The target was the SIS domain of the HTH-type transcriptional regulator MurR from Shigella flexneri serotype 5b.

Target sequence: IIEVISKAPFIQITGLGGSALVGRDLSFKLMKIGYRVACEADTHVQATVSQALKKGDVQIAISYSGSKKEIVLCAEAARKQGATVIAITSLADSPLRRLAHFTLDTVSGETEWRSSSMSTRTAQNSVTDLLFVGLVQHQ

Starting binder sequence: SRRADAIVDFIDSLKRVFGEDNRDLQAIKDFVQANPYDRRKLSQAIRMIIRFLARNGIIITLHEN

Backbone model:
């Protein structure tokens, strides 16, 4: 995964709600180390960017359920354009998981969480921070 | 060091979730700060973080379709 991302001429990050916040944080970090990144909040803009992807580009789709239709449509568009789709999602079967070339799964263990929304965001942030430190190490 | 700083920031973000006084996270942070230019030790620190996450219920797995 690190090598695939490091070679991408352009990176799009997609996500809705709390996942959009996770994606925006990652996009800023990636931009700081020299990546060309888009992370737009508006779903129409996300769809437009997805349709403009090219072979060699990477889409990082952040969706716990993997079933949000706006995110799935962006992943479908990315696949049609020949881009590589990396999903940050749960272990559950989903349309996004089926579309992705690579999946980074997040699983909450035995530890109790204050809310499922908080534990989901923590797991997503752990994945995106791990990706970021891995990319910094690779450079 | 850019590499060490990124790892320290990741550890600091985890402390905000798991407790600022978490001894396991502090030990990893001290290890990184003692070895800020040693790529092997920085890679080891990343593996320590992955193990910490797993011990605390966050398991990250990679699947290729």

All structures and outcomes described here were computed predictions, and none was confirmed by experiment.

## Variant 1

Ser13Leu + Ile58Leu was flagged for a large predicted loss of affinity against the starting design, which remained the baseline. In the binder's first helix, Leu13 gave up serine's hydrogen bond to target Asp129. Loop residue Leu58 kept target Ala123 and reached Trp113, but binder Leu53 and Ile60 both left target Ser126, suggesting disturbed packing nearby.

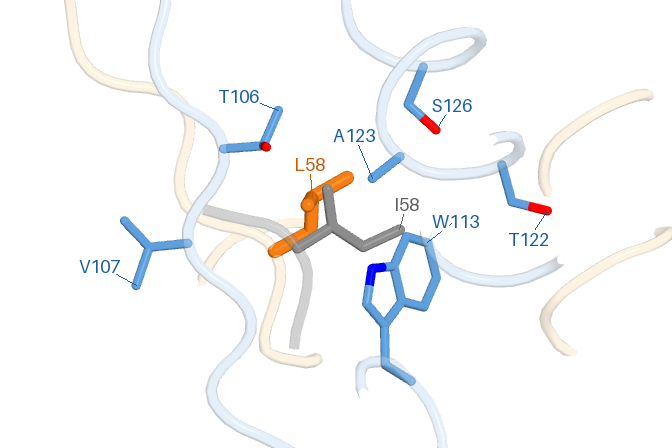
Ile58Leu near target Trp113, Ala123 and Ser126, with the old side chain gray, the new one orange and target residues blue. Throughout, dashed lines are the polar contacts of just the one model drawn; the text follows the consensus of the predictions, so the two can differ.

## Variant 2

Carrying Arg2Lys + Gly57Ala, the binder was predicted to bind far worse than the baseline. Lys2, like the arginine, only grazed the target. In the loop, Ala57 settled against target Gly109 with a backbone hydrogen bond, while binder Arg3 lost its backbone bond to target Gln137. Glycine allows backbone angles that alanine resists, so loop strain may have contributed.

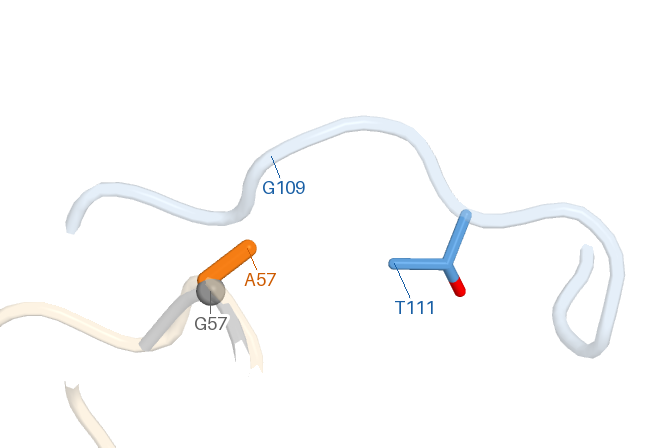
Gly57Ala beside target Gly109 and Thr111.

## Variant 3

Phe10Trp + Thr61Ile likely made the binder looser than the baseline. The bulkier Trp10 kept target Asp129, Leu130 and Val133 but lost Ser126, as did binder Leu53. On the binder's strand, Ile61 gained nonpolar contact with target Leu91 and Val107 but lacked the hydroxyl that had bonded to Asp105. Either change could have been costly.

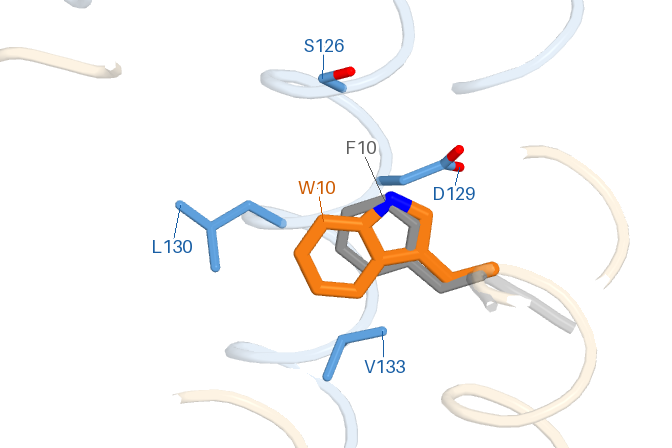
Phe10Trp among target Ser126, Asp129, Leu130 and Val133.

## Variant 4

Val17Thr + Met48Lys left the binder's predicted hold about as it was, and the baseline stood. Thr17 only brushed target Thr122, against which valine had rested, and position 48 in the third helix had no lasting target contact either way. Binder Ser13 also lost its hydrogen bond to target Asp129, which therefore seemed dispensable.

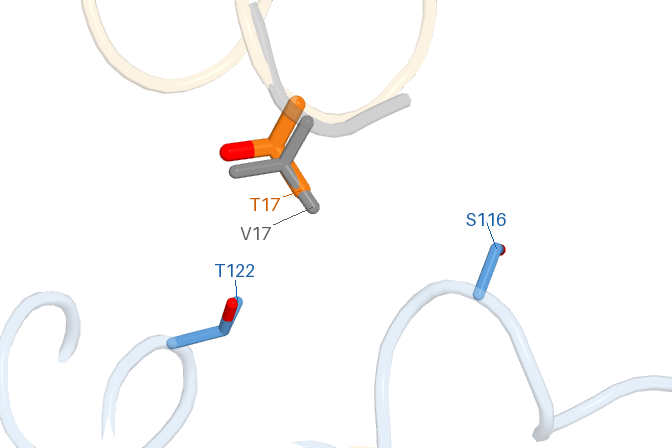
Val17Thr near target Ser116 and Thr122.

## Variant 5

Put simply, Arg39Thr + His63Met made the modelled binder stick far less tightly than the baseline. Met63 preserved the strand's backbone pairing with target Thr103 but lost histidine's hydrogen bond to Asp105. Thr39 dropped arginine's faint contact with target Gln137 and Gln139, and binder Arg3 lost its bonds to both. Polar contacts thus suffered in two regions.

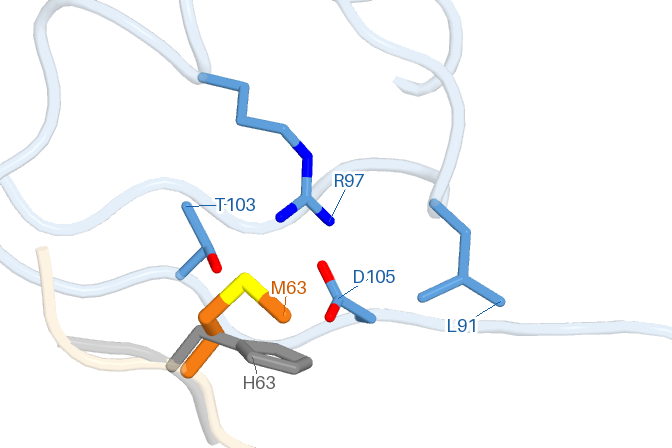
His63Met near target Arg97, Thr103 and Asp105.

## Variant 6

Relative to the baseline, Phe10Met + Leu62Ala strengthened the predicted association, and this variant became the new baseline. Met10 covered the same target residues as phenylalanine (Ser126, Asp129, Leu130 and Val133), and its flexible chain perhaps fitted that helical surface more easily. Ala62 surrendered the strand's packing against target Ile1, Phe102 and Leu104, so bulk there appeared unnecessary. Binder Arg2 gained target Val136, while Ser13 lost its bond to target Asp129. Neither edit could be credited alone.

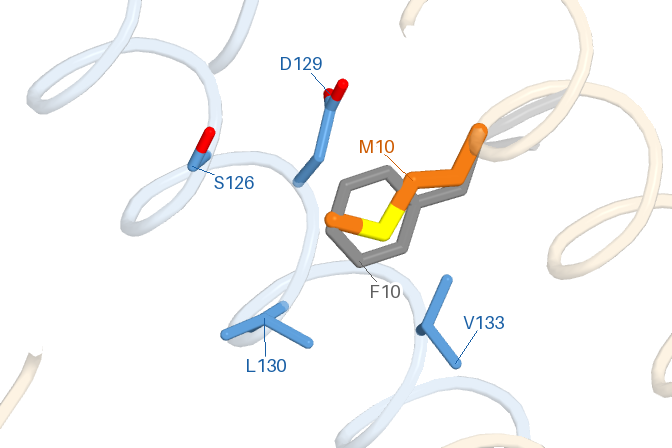
Phe10Met among target Ser126, Asp129, Leu130 and Val133.

## Variant 7

Ile49Lys + Gly57Glu drew a flag for a large predicted drop in affinity and was discarded. Binder Ile49 had lain lightly against target Leu130, and Gly57 had made a backbone hydrogen bond with target Gly109. With both positions charged, the binder could not be placed reliably, so no new contacts could explain the result.

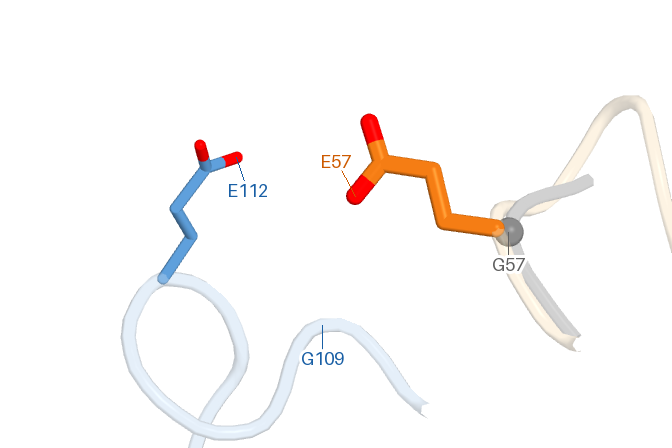
Gly57Glu near target Gly109 and Glu112.

## Variant 8

With Arg2Met + Ile50Glu, the binder was expected to bind better than the baseline, and both edits were carried forward. Met2 lost arginine's hydrogen bond to target Gln139 but stayed on Val136, a natural partner for a nonpolar chain. In the third helix, Glu50 lay against target Leu130 as isoleucine had, presumably through its methylene groups. No new contact accounted for the gain.

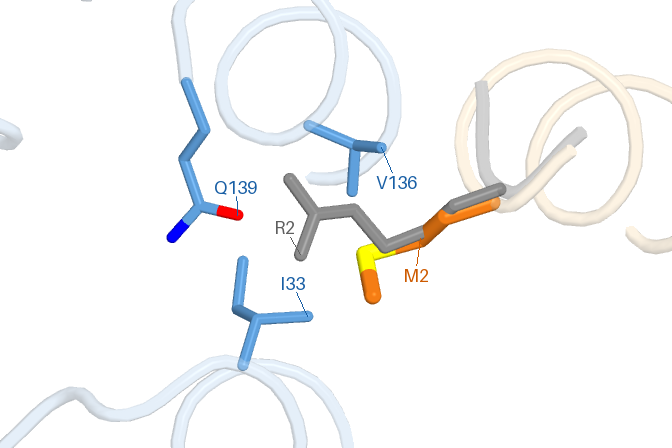
Arg2Met near target Ile33, Val136 and Gln139.

## Variant 9

Glu50Trp + Asn56Leu likely produced a far looser binder than the baseline. Trp50 failed to maintain the contact with target Leu130, perhaps because its rigid ring could not fit there. At the end of the same helix, Leu56 merely skimmed target Glu112 and Trp113, adding little to asparagine's marginal contact.

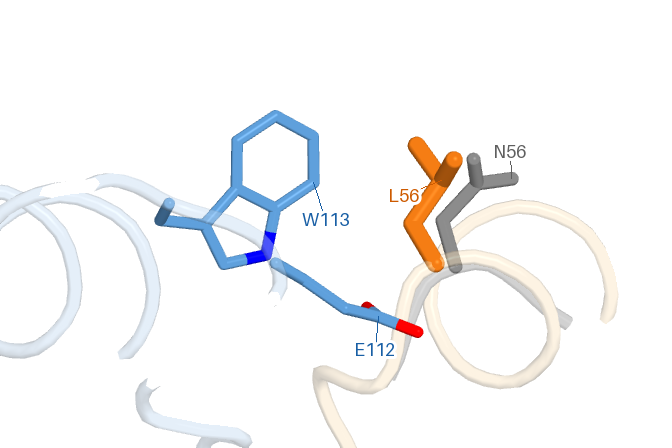
Asn56Leu beside target Glu112 and Trp113.

## Variant 10

Val17Thr + Gly57Leu left the computed hold far looser than the baseline's. Thr17 again drew back from target Thr122, while Leu57 lay against target Gly109 and bonded to its backbone. Since Val17Thr had been tolerated in variant 4, the loss of the loop glycine was the likelier cause.

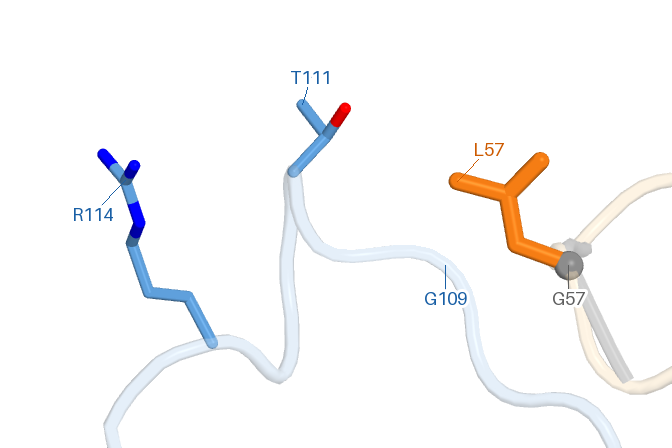
Gly57Leu near target Gly109, Thr111 and Arg114.

## Variant 11

In plain terms, Ile7Leu + Gly57Arg was predicted to stick far less tightly than the baseline. Leu7 kept the first helix's contact with target Val133, and Arg57 pressed against target Gly109. Small, nonpolar and charged replacements for binder Gly57 had all fared badly, each with a different partner edit, pointing to a need for glycine's backbone freedom.

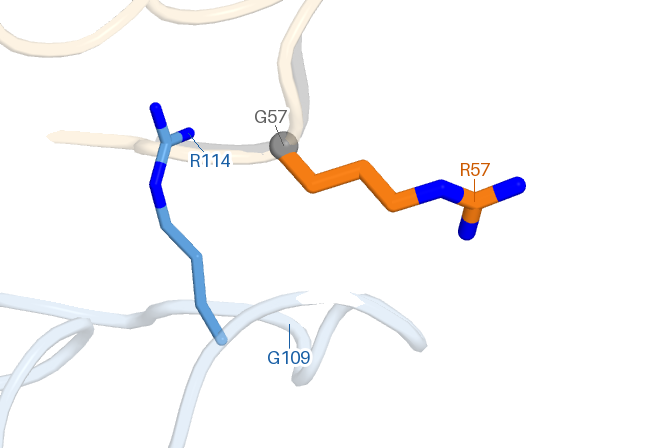
Gly57Arg near target Gly109 and Arg114.

## Variant 12

Against the baseline, His63Gln + Glu64Phe weakened the modelled association. Gln63 retained the backbone pairing with target Thr103 and added a hydrogen bond to Arg97. Phe64 lay on target Phe102, as glutamate had. Neither the added bond nor the aromatic pairing paid off, and the contacts did not show why.

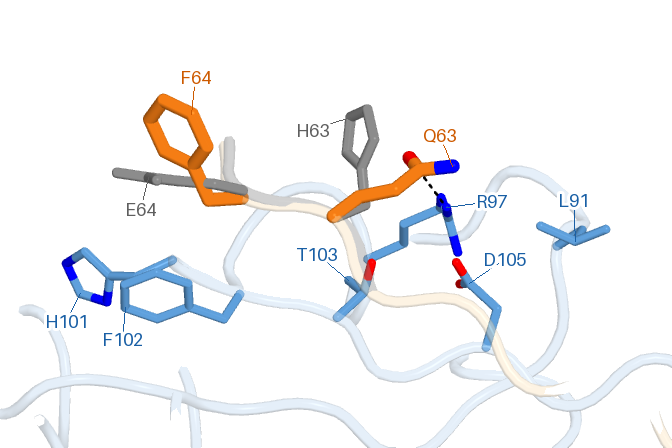
His63Gln + Glu64Phe near target Arg97, Phe102, Thr103 and Asp105.

## Variant 13

Arg3Leu + Glu64Asp was flagged for a predicted affinity loss against the baseline. Leu3 still touched target Val136 and Gln137 but lacked arginine's hydrogen bond to the Gln139 backbone, while Asp64 stayed on target Phe102. Binder Ser43 gained a bond to target Gln137, but binder Ala6, Met10 and Ile46 each lost a contact along that target helix, suggesting that Arg3 had helped seat them.

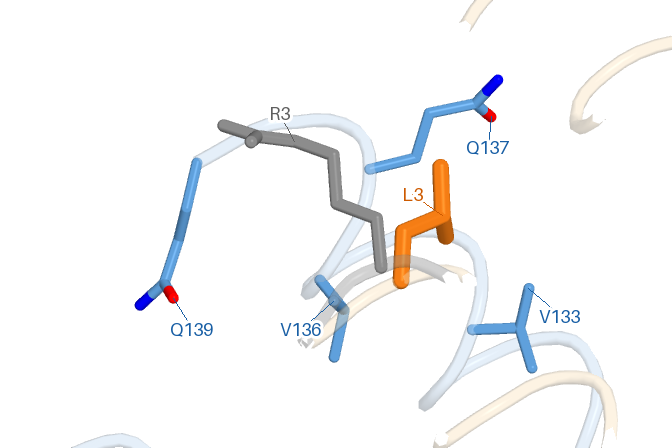
Arg3Leu near target Val136, Gln137 and Gln139.

## Variant 14

Bearing Ile59Arg + Asn65Gln, the binder was predicted to bind much like the baseline, which was retained. Arg59 kept the strand's backbone bond with target Val107, an interaction that needs no particular side chain. At the binder's C-terminus, Gln65 reproduced asparagine's hydrogen bonds to the backbone of target Arg97, Ala100 and His101.

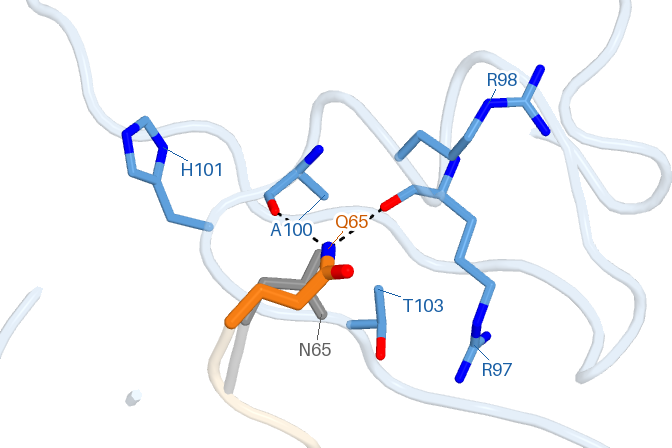
Asn65Gln near target Arg97, Ala100 and His101.

## Variant 15

Arg3Leu + Ala6Glu probably loosened binding relative to the baseline. Glu6 formed a salt bridge with target Lys32 and kept Phe132, but lost Val136. Leu3 again lacked the bond to target Gln139, and binder Met10 and Ile46 again lost packing. The recurrence implicated Arg3Leu, with the salt bridge apparently unable to compensate.

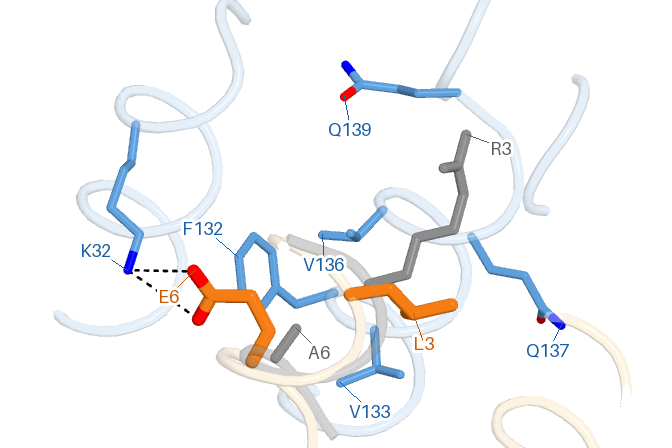
Arg3Leu + Ala6Glu near target Lys32, Phe132, Val136 and Gln139.

## Variant 16

Ile60Tyr + Glu64Phe left the predicted grip far weaker than the baseline's. On the strand, Tyr60 kept target Val127 but exchanged Ser126 for Leu130, while Phe64 remained on target Phe102. The loss exceeded that of variant 12, which also carried Phe64, hinting that tyrosine fitted position 60 poorly.

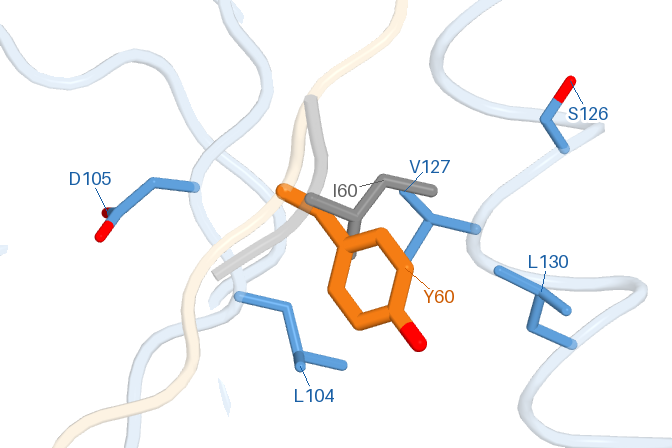
Ile60Tyr near target Ser126, Val127 and Leu130.

## Variant 17

Simply put, Leu53Gly + Glu64Lys was computed to stick far less tightly than the baseline. The edits removed the side chain resting on target Ser126 and reversed the charge beside target Phe102. Glycine may also have destabilized the binder's third helix, but no dependable arrangement of the complex emerged to show the cause.

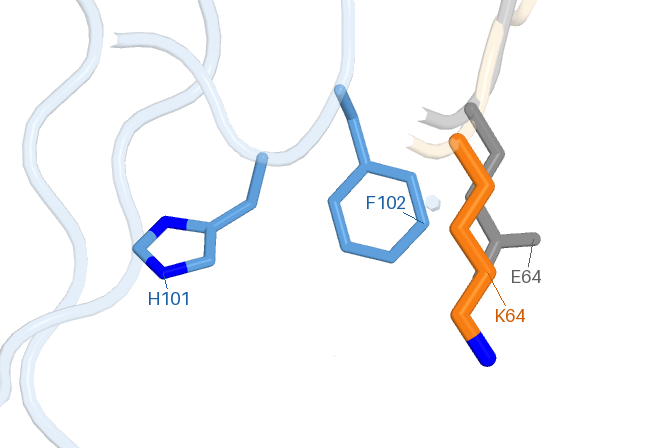
Glu64Lys beside target His101 and Phe102.

## Variant 18

Compared with the baseline, Glu50Gln + Ile60Leu greatly weakened the predicted association. Gln50 still met target Leu130, and Leu60 kept target Ser126 and Val127 while adding Leu130. The contacts offered no explanation, although the lost charge or isoleucine's greater preference for strands might have mattered.

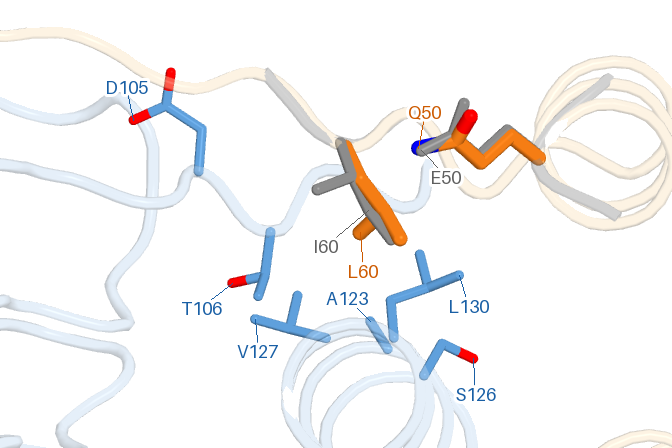
Glu50Gln + Ile60Leu near target Ser126, Val127 and Leu130.

## What the target asked of a binder

The best design was variant 8, carrying Arg2Met + Phe10Met + Ile50Glu + Leu62Ala. It had a confidently modelled interface and was predicted to bind far better than the starting design.

Final binder sequence: SMRADAIVDMIDSLKRVFGEDNRDLQAIKDFVQANPYDRRKLSQAIRMIERFLARNGIIITAHEN

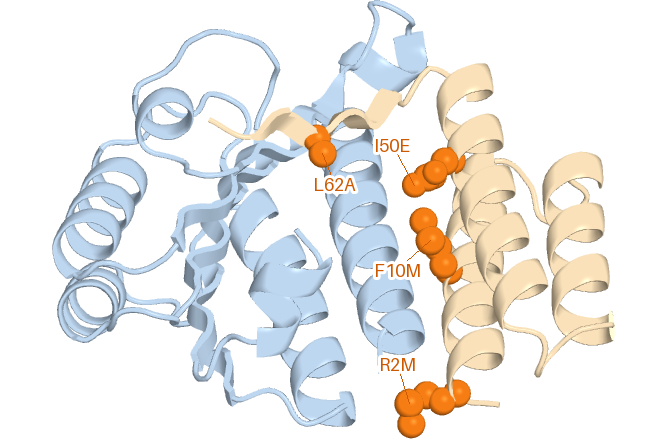
The whole final complex, with the target pale blue, the binder pale orange and side chains that differ from the start as orange spheres.

The predictions favored a binder that covered the target's helical face from Thr122 to Gln137, largely with nonpolar side chains: Met2, Ala6, Ile7, Met10, Ile46, Leu53, Ile58 and Ile60. They also favored Arg3, which bonded to the backbone of target Gln139, and glutamate at binder position 50, against target Leu130.

Alongside, the binder's strand paired with target Thr103, Asp105 and Val107. The preferred designs had Thr61 bonding to target Asp105, a small Ala62, His63 and Glu64, and a terminal amide reaching the backbone of target Arg97 and Ala100. Binder positions 17, 48 and 59 tolerated the polar replacements tried.

Because edits came in pairs, these preferences remained inferences. The predictions argued most consistently against replacing binder Gly57, and also against losing Arg3, altering Ile60, or placing tryptophan at positions 10 or 50.